# Worked Trials: a Minibinder for a Ribonuclease P Protein

The target is the protein component of ribonuclease P from the Parcubacteria group, possibly one domain of it. In bacteria, this protein helps a catalytic RNA trim precursor tRNAs. The binder is a minibinder of 77 residues. Every structure and every binding outcome below is computed, not measured in a laboratory.

Target sequence: MLNAINRLTKKRDIQAVFKKGRWQDAPFLTIKFLLSQGHASRFCFSISNKVSKLAIKRNLIKRRLRHAIRELLPQIKIGYDVVAIVKPEIIKASYQEIEQALEQALRQAGLLSC

Starting binder sequence: EDFDSLSDSEMDVLIELMYYMYLYQKVKRENGKASKEEEKALKKELRKMISKLSPRERRIFKYMAEDSGSDFDELLQ

Folding the sequences together gives this model.
């Protein structure tokens, strides 16, 4: 599970990402991200009913994304706020494809230390 | 604007709208290959999504869209 310090939850902070942040497209998802200069990077996952109308499936996707972020966390630069928006194609993706897509998005956005 | 009083559900709707607005603006900026058909479809979907907003959600979305440099009134035409 992703630790609370790495969860982006305050609505004002999410709005700041949309006001000042940058977009980065990737397979299965798009991120919007902002350097907030906090002590940790924080993640919010947005999964529309258009992706799946079943709450069970949306929660499963959210759990897989949080697990993938936790695995990538040692490589992720500190101080970023990130909103990740999933695309409907994620339904057919394997866990490995999801992790690779997240890694690609973060790398292309410049959020990985190596 | 009072972002802290939004429910998680309200915030999720606003995030989706901001994403569709991004897609719409991206298609508008792309040269040649992006069809006017795709632009029209995204604008139609945006209007449909906006029509389902509460007055409060609509006010906050308008603020967020204009604060990020988008023209909210153009979406409704």
């Amino acid at each position: 599970m992703l630790n609370a310090i790495n969860r982006l939850t305050k609505k004002r902070d999410i709005q700041a990402v949309f006001k000042k942040g940058r977009w980065q497209d990737a397979p299965f998802l798009t991120i919007k991200f902002l350097l907030s200069q906090g002590h940790a990077s924080r993640f919010c996952f947005s999964i529309s009913n258009k992706v799946s109308k079943l709450a069970i499936k949306r929660n499963l996707i959210k759990r897989r994304l949080r697990h993938a972020i936790r695995e990538l966390l040692p490589q992720i630069k500190i101080g970023y706020d990130v909103v990740a928006i999933v695309k409907p194609e994620i339904i057919k993706a394997s866990y490995q494809e999801i992790e690779q897509a997240l890694e690609q998005a973060l790398r292309q956005a410049g959020l990985l230390s190596c | 604007e009072d972002f802290d009083s939004l429910s998680d559900s309200e915030m999720d709707v606003l995030i989706e709208l901001m994403y569709y607005m991004y897609l719409y603006q991206k298609v508008k900026r792309e040269n040649g290959k992006a069809s006017k058909e795709e632009e029209k479809a995204l604008k139609k979907e945006l209007r449909k999504m906006i029509s389902k907003l509460s007055p409060r959600e609509r006010r906050i979305f308008k603020y967020m869209a204009e604060d990020s440099g988008s023209d909210f009134d153009e979406l409704l035409q």

The site combines a target helix (K11, R12, I14, Q15, F18, K19), strand residues (W23, D25, T30, C44, F45, S46, V83, I85) and nearby I47, S48, K50 and K87. It is a greasy patch ringed by mostly positive charge. Binder helix 1 crosses the patch, with the N-terminal loop and helix 3 beside the target helix. Each trial tests substitutions on the reference, the best design so far.

## 1. I15E, Y20W and Y63Q

Following I15→E, Y20→W and Y63→Q, how does the binder compare with the reference in its binding to the target?

Prediction: it binds far worse than the reference, which stays unchanged. In helix 1, binder I15 lies against target I14, F18, S46, V83 and I85, while Y20 rests on K50. Y63, in helix 3, is only close to Q15. With the substitutions, the model settles on no reliable placement. A charge at 15 probably suits that greasy pocket poorly, though the three changes are not separated.

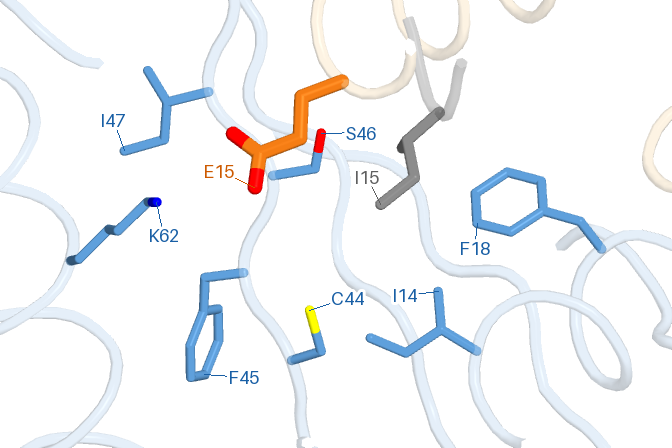
Binder I15→E near target I14, F18 and S46, with the old side chain gray, the new one orange and target residues blue. Only one of the repeated predictions is pictured each time, with dashes for its possible hydrogen bonds; only those that persist from model to model count as bonds in the text.

## 2. S7Q, I15W and E16Q

Characterise the effect of S7→Q, I15→W and E16→Q on binding to the target.

Prediction: unfavourable; binding suffers, and the reference stands. W15 keeps all of I15's contacts and adds target V17 and K32. In the same helix, E16 bonds to S48 and pairs with K50; Q16 keeps only the S48 hydrogen bond. Loop residue 7 has no lasting contact afterwards. Binder D4 and D8 also lose their salt bridges to R12 and K11. Lost charge pairing may outweigh the wider aromatic contact.

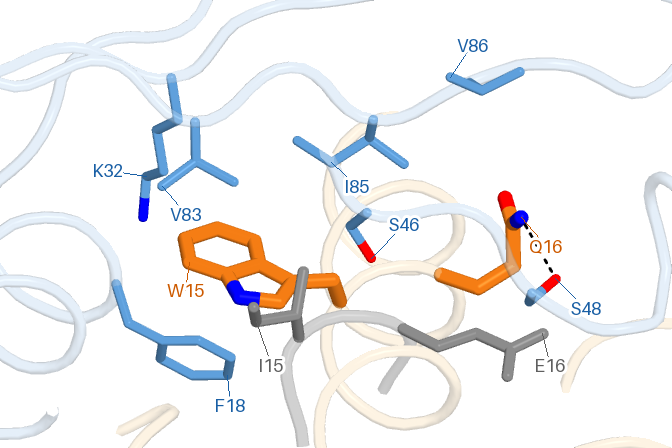
Binder I15→W and E16→Q near target F18, S46, S48 and I85.

## 3. F3V, D12Q and Y22H

I only have budget for variants that improve binding. Does the set F3→V, D12→Q and Y22→H qualify?

Prediction: it qualifies; binding goes up, and all three substitutions enter the new reference. In the N-terminal loop, V3 keeps F3's contacts with target K11 and Q15 and adds R12. In helix 1, D12 only nears S46, whereas Q12 hydrogen-bonds to the backbone of I47. Further along, H22 retains Y22's contact with W23 and hydrogen bond to D25. The new polar contact at 12 may help, but the gain belongs to the set.

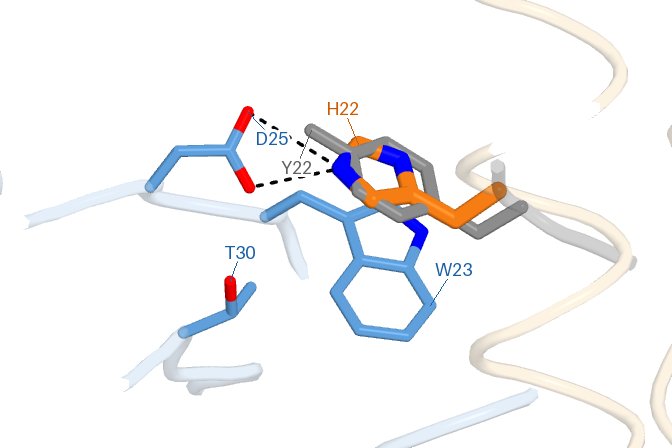
Binder Y22→H near target W23, D25 and T30.

## 4. D4G, L6V, M11K and I15L

Do D4→G, L6→V, M11→K and I15→L reduce binding to the target?

Prediction: yes, they reduce it greatly, and the reference is kept. Loop residue D4 pairs with target R12, and L6 leans on K11. In helix 1, M11 covers K11 and I14, while I15 meets I14, F18 and I85. The variant has no trustworthy predicted placement, so its new contacts cannot be read. K11 on the binder would bring positive charge towards the target's own K11, a likely source of repulsion, but the substitutions are not tested apart.

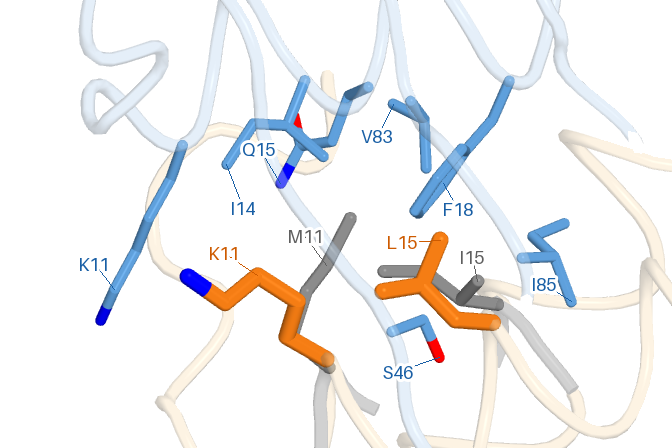
Binder I15→L and M11→K near target K11, I14, F18 and I85.

## 5. I15P, E16K, M18Y and K26P

Following I15→P, E16→K, M18→Y and K26→P, how does the binder compare with the reference?

Prediction: it binds far worse, so the reference is unchanged. All four positions are in helix 1. I15 and M18 both touch target F18, E16 hydrogen-bonds to S48, and K26 pairs with D25. None of these contacts can be traced in the variant, whose pose is unreliable. Proline generally disrupts helices, so two prolines here plausibly disturb the binding surface itself, although the other changes may contribute.

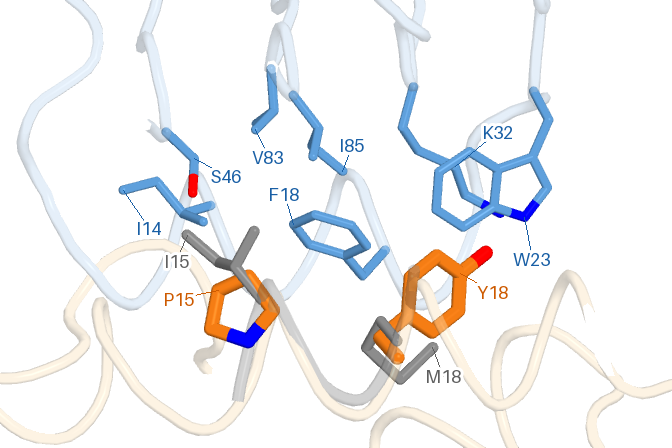
Binder I15→P and M18→Y near target I14, F18, W23 and I85, with the variant laid onto the earlier design's pose.

## 6. L6Y, I15S and Y63E

Characterise the effect of L6→Y, I15→S and Y63→E on binding to the target.

Prediction: strongly unfavourable; binding suffers and the reference remains. In the loop, Y6 keeps L6's contact with target K11 and gains I14 and a hydrogen bond to Q15. In helix 3, E63 exchanges Y63's contact with Q15 for a salt bridge to K19. In helix 1, however, S15 gives up I14 and F18, keeping I85 and bonding to S46. The binder also shifts, and V3 loses its contacts. Small, polar serine probably fills the greasy pocket poorly.

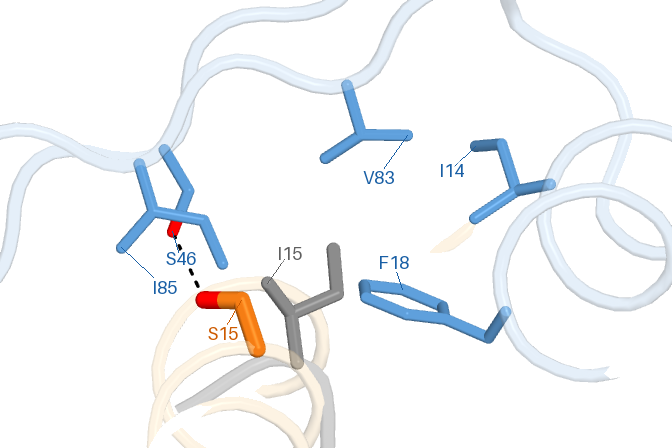
Binder I15→S near target I14, F18, S46, V83 and I85.

## 7. E16D, E38R, Y63K and E66K

I only have budget for variants that improve binding. Does the set E16→D, E38→R, Y63→K and E66→K qualify?

Prediction: it doesn't; binding is flat, and the reference is retained. D16, in helix 1, keeps E16's hydrogen bond to target S48. In helix 3, Y63 loses its contacts with Q15 and K19, and E66 its salt bridge to K19. Residue 38, in helix 2, touches nothing in either design. Binder Y20 and M49 gain contact with K50, and D67 with K19, which may offset the losses.

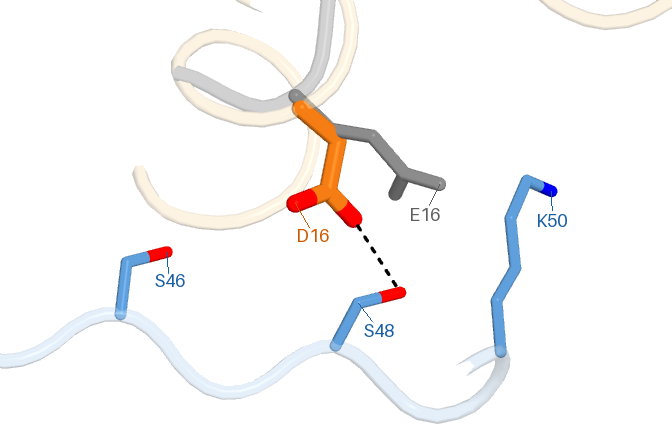
Binder E16→D near target S46, S48 and K50.

## 8. D8F, M11A and E66A

Do D8→F, M11→A and E66→A reduce binding to the target?

Prediction: yes, they reduce it greatly, and the reference stays. In helix 1, D8 forms a salt bridge with target K11, and M11 covers K11 and I14; neither F8 nor A11 makes a lasting contact. In helix 3, A66 merely nears K19, where E66 had paired with it. Losing an acid and a large greasy side chain around K11 plausibly weakens this edge, but their shares are unknown.

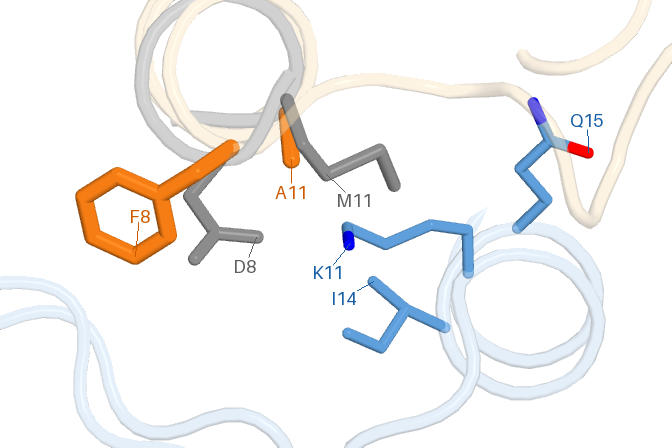
Binder M11→A and D8→F near target K11, I14 and Q15.

## 9. E1Q, D8Q, Y63W and D67T

Following E1→Q, D8→Q, Y63→W and D67→T, how does the binder compare with the reference?

Prediction: it binds worse than the reference, which is kept. E1, in the loop, and D8, in helix 1, pair with target R12 and K11; their glutamine replacements only come near the target. In helix 3, W63 holds K19 but loses Q15, while T67 gains a contact with K19. Neutral side chains cannot replace the lost salt bridges, a likely part of the decline.

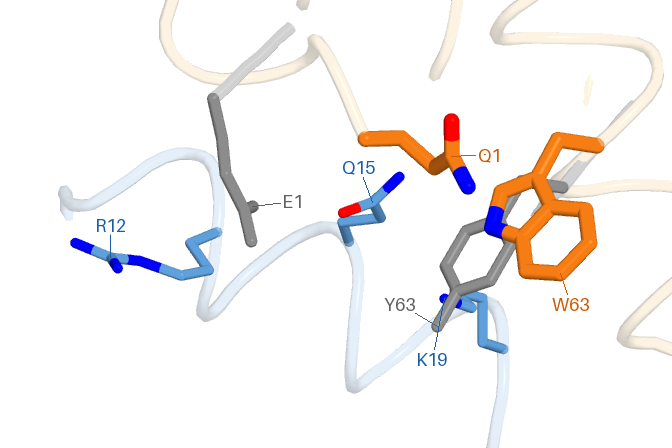
Binder Y63→W and E1→Q near target R12, Q15 and K19.

## 10. E16Q, H22L and D67E

Characterise the effect of E16→Q, H22→L and D67→E on binding to the target.

Prediction: strongly unfavourable; binding suffers, and the reference does not change. In helix 1, E16 hydrogen-bonds to target S48, while H22 touches W23 and hydrogen-bonds to D25. D67, in helix 3, only approaches K19. The model finds no dependable pose for the variant. Leucine cannot make H22's side-chain hydrogen bond, which may matter, but the contacts cannot divide the blame.

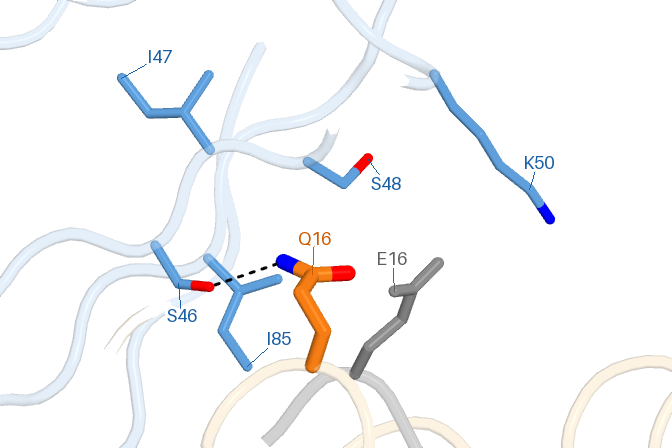
Binder E16→Q near target S46, S48, K50 and I85.

## 11. D2S, D67E, S68A and S70Y

I only have budget for variants that improve binding. Does the set D2→S, D67→E, S68→A and S70→Y qualify?

Prediction: it qualifies; binding goes up, and all four substitutions join the reference. In helix 3, E67 hydrogen-bonds to target Q15 and forms a salt bridge with K19, where D67 was merely close. Beside it, A68 now approaches F18 and K19. Y70, in the following loop, comes near W23, and residue 2, in the N-terminal loop, touches nothing. E67's longer acidic side chain plausibly contributes, but the set is not separated.

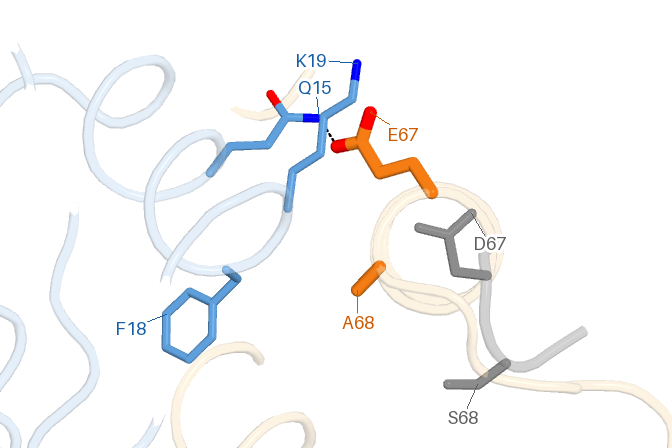
Binder D67→E and S68→A near target Q15, F18 and K19, with the old binder laid onto the new pose.

## 12. N31G, S35G and E37A

Do N31→G, S35→G and E37→A reduce binding to the target?

Prediction: no, binding holds, and the reference is unchanged. Residue 31 is in a loop, and 35 and 37 are in helix 2. None has a lasting target contact before or after substitution. That distance offers a simple explanation for the flat result, though it says nothing about the binder's folding stability.

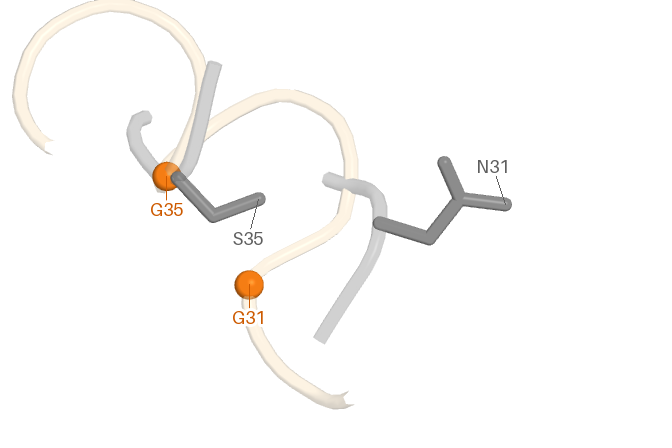
Binder N31→G and S35→G, with the old binder laid onto the new pose and no target residue close enough to be drawn.

## 13. V3F, M11I and Y70F

Following V3→F, M11→I and Y70→F, how does the binder compare with the reference?

Prediction: it binds worse, so the reference stays. In the loop, F3 loses V3's contact with target R12 but gains I14 and a backbone hydrogen bond to Q15. In helix 1, I11 keeps K11 but loses I14. F70 no longer comes near W23. Elsewhere, I15 loses I14, and E67 loses its hydrogen bond to Q15. With gains and losses mixed, the contacts do not clearly explain the decline.

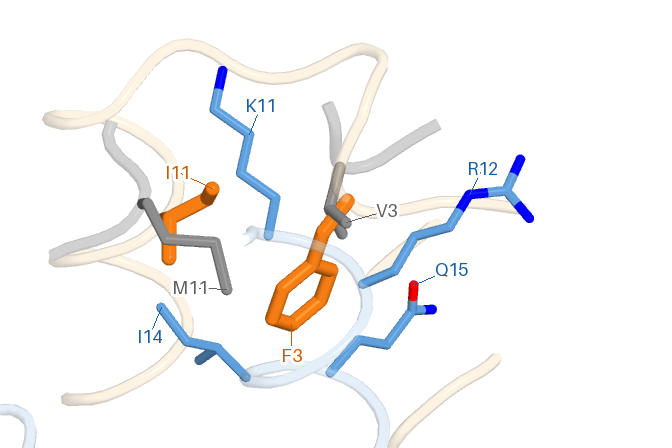
Binder V3→F and M11→I near target K11, R12, I14 and Q15.

## 14. Y19W, K26Q, Y63R and E67D

Characterise the effect of Y19→W, K26→Q, Y63→R and E67→D on binding to the target.

Prediction: neutral; binding is essentially unaltered, and the reference is kept. In helix 1, Y19 touches target T30 and I85, while W19 touches W23, I85 and K87. Q26 loses K26's salt bridge to D25. In helix 3, R63 makes no lasting contact, and D67 keeps only its contact with K19. The broader aromatic surface at 19 may compensate for lost polar contacts, but this remains a guess.

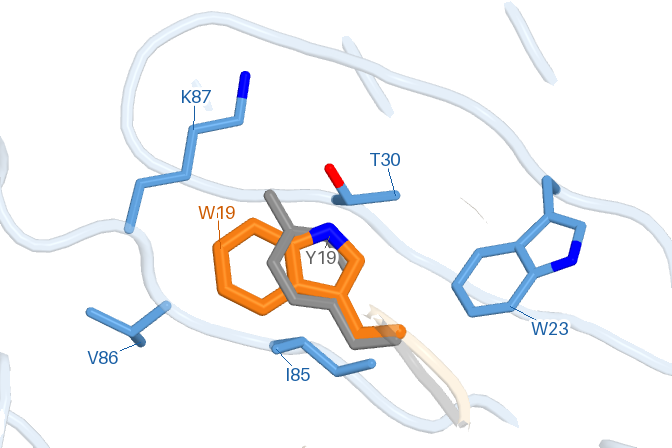
Binder Y19→W near target W23, T30, I85 and K87.

## 15. V3F, S9D, Q12E and A34E

I only have budget for variants that improve binding. Does the set V3→F, S9→D, Q12→E and A34→E qualify?

Prediction: it doesn't; binding goes down, and the reference remains. F3, in the loop, keeps target K11 and Q15 but loses R12. In helix 1, E12 preserves Q12's contact and hydrogen bond with S46. Residues 9, in helix 1, and 34, in helix 2, touch nothing in either design. The visible losses are small, including E67's contact with Q15, and leave the result only partly explained.

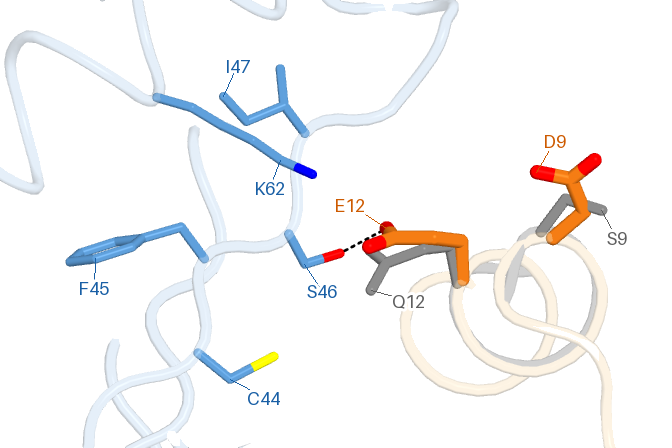
Binder Q12→E and S9→D near target F45, S46, I47 and K62.

## 16. V3L, E16F and A68F

Do V3→L, E16→F and A68→F reduce binding to the target?

Prediction: yes, they reduce it greatly, and the reference stands. In helix 1, E16 hydrogen-bonds to target S48 and pairs with K50; F16 instead lies against S46, I47, S48 and I85. L3, in the loop, keeps only Q15. F68, in helix 3, makes fuller contact with F18 and K19. Phenylalanine cannot replace glutamate's charge beside K50, a plausible cost that the added greasy contact does not cover.

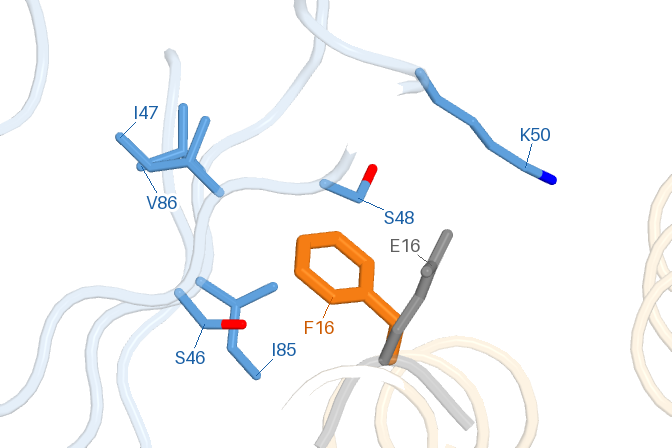
Binder E16→F near target S46, I47, S48, K50 and I85.

## 17. V3K, D8E, M11Q and E67D

Following V3→K, D8→E, M11→Q and E67→D, how does the binder compare with the reference?

Prediction: it binds far worse, and the reference is unchanged. K3, in the loop, loses all of V3's contacts with target K11, R12 and Q15. In helix 1, E8 trades K11 for salt bridges to K62 and R66, and Q11 keeps I14 but not K11. D67, in helix 3, retains every contact of E67. Positive charge at 3, facing K11 and R12, is a likely problem, though not an isolated one.

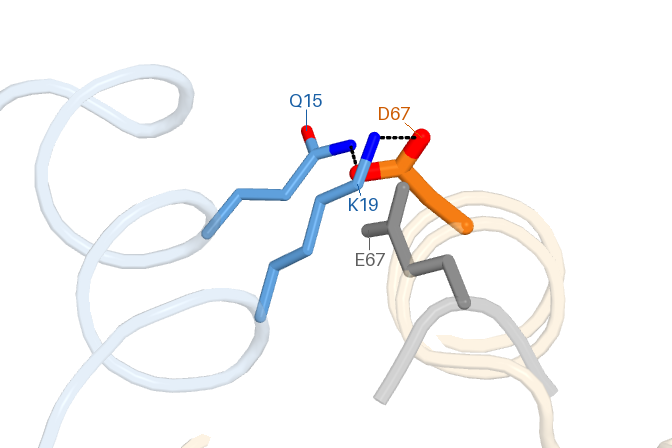
Binder E67→D near target Q15 and K19.

## The final design

The best predicted binder is the reference set in trial 11. It carries D2→S, F3→V, D12→Q, Y22→H, D67→E, S68→A and S70→Y, and is predicted to bind better than the starting design.

Final binder sequence: ESVDSLSDSEMQVLIELMYYMHLYQKVKRENGKASKEEEKALKKELRKMISKLSPRERRIFKYMAEEAGYDFDELLQ

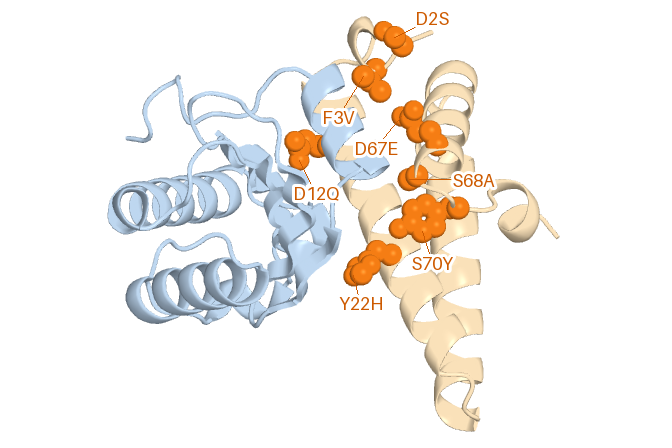
The whole final complex, with the target pale blue, the binder pale orange and side chains that differ from the start shown as orange spheres.

## What this target wants from a binder

The predictions favor a greasy centre with charge at its edges. Binder I15 is the central contact, meeting target I14, F18 and I85. Every set that replaces it, whether with E, W, L, P or S, is predicted to lose binding, though never in a single-substitution test. M11 and M18 extend this surface, and the sets that change them also fare worse.

Around that centre, acids suit the target's lysines and arginine: D4 towards R12, D8 towards K11, and E16 towards S48 and K50. Aspartate at 16 appears in a neutral set, whereas Q, K and F appear only in losing ones. At 67, glutamate arrives with a gain, yet aspartate is also tolerated in one neutral set, so the extra length is not clearly essential.

Valine is the favored choice at 3, since sets introducing F, L or K there all decline. Glutamine at 12 and histidine at 22 supply polar contacts within a winning set, but their separate worth is unknown. Position 19 seems to accept tyrosine or tryptophan.

The predictions advise against charge or proline at 15, added positive charge near K11 and R12, and loss of the acids at 8 and 16. Positions 31, 35 and 37, away from the target, look freer to vary.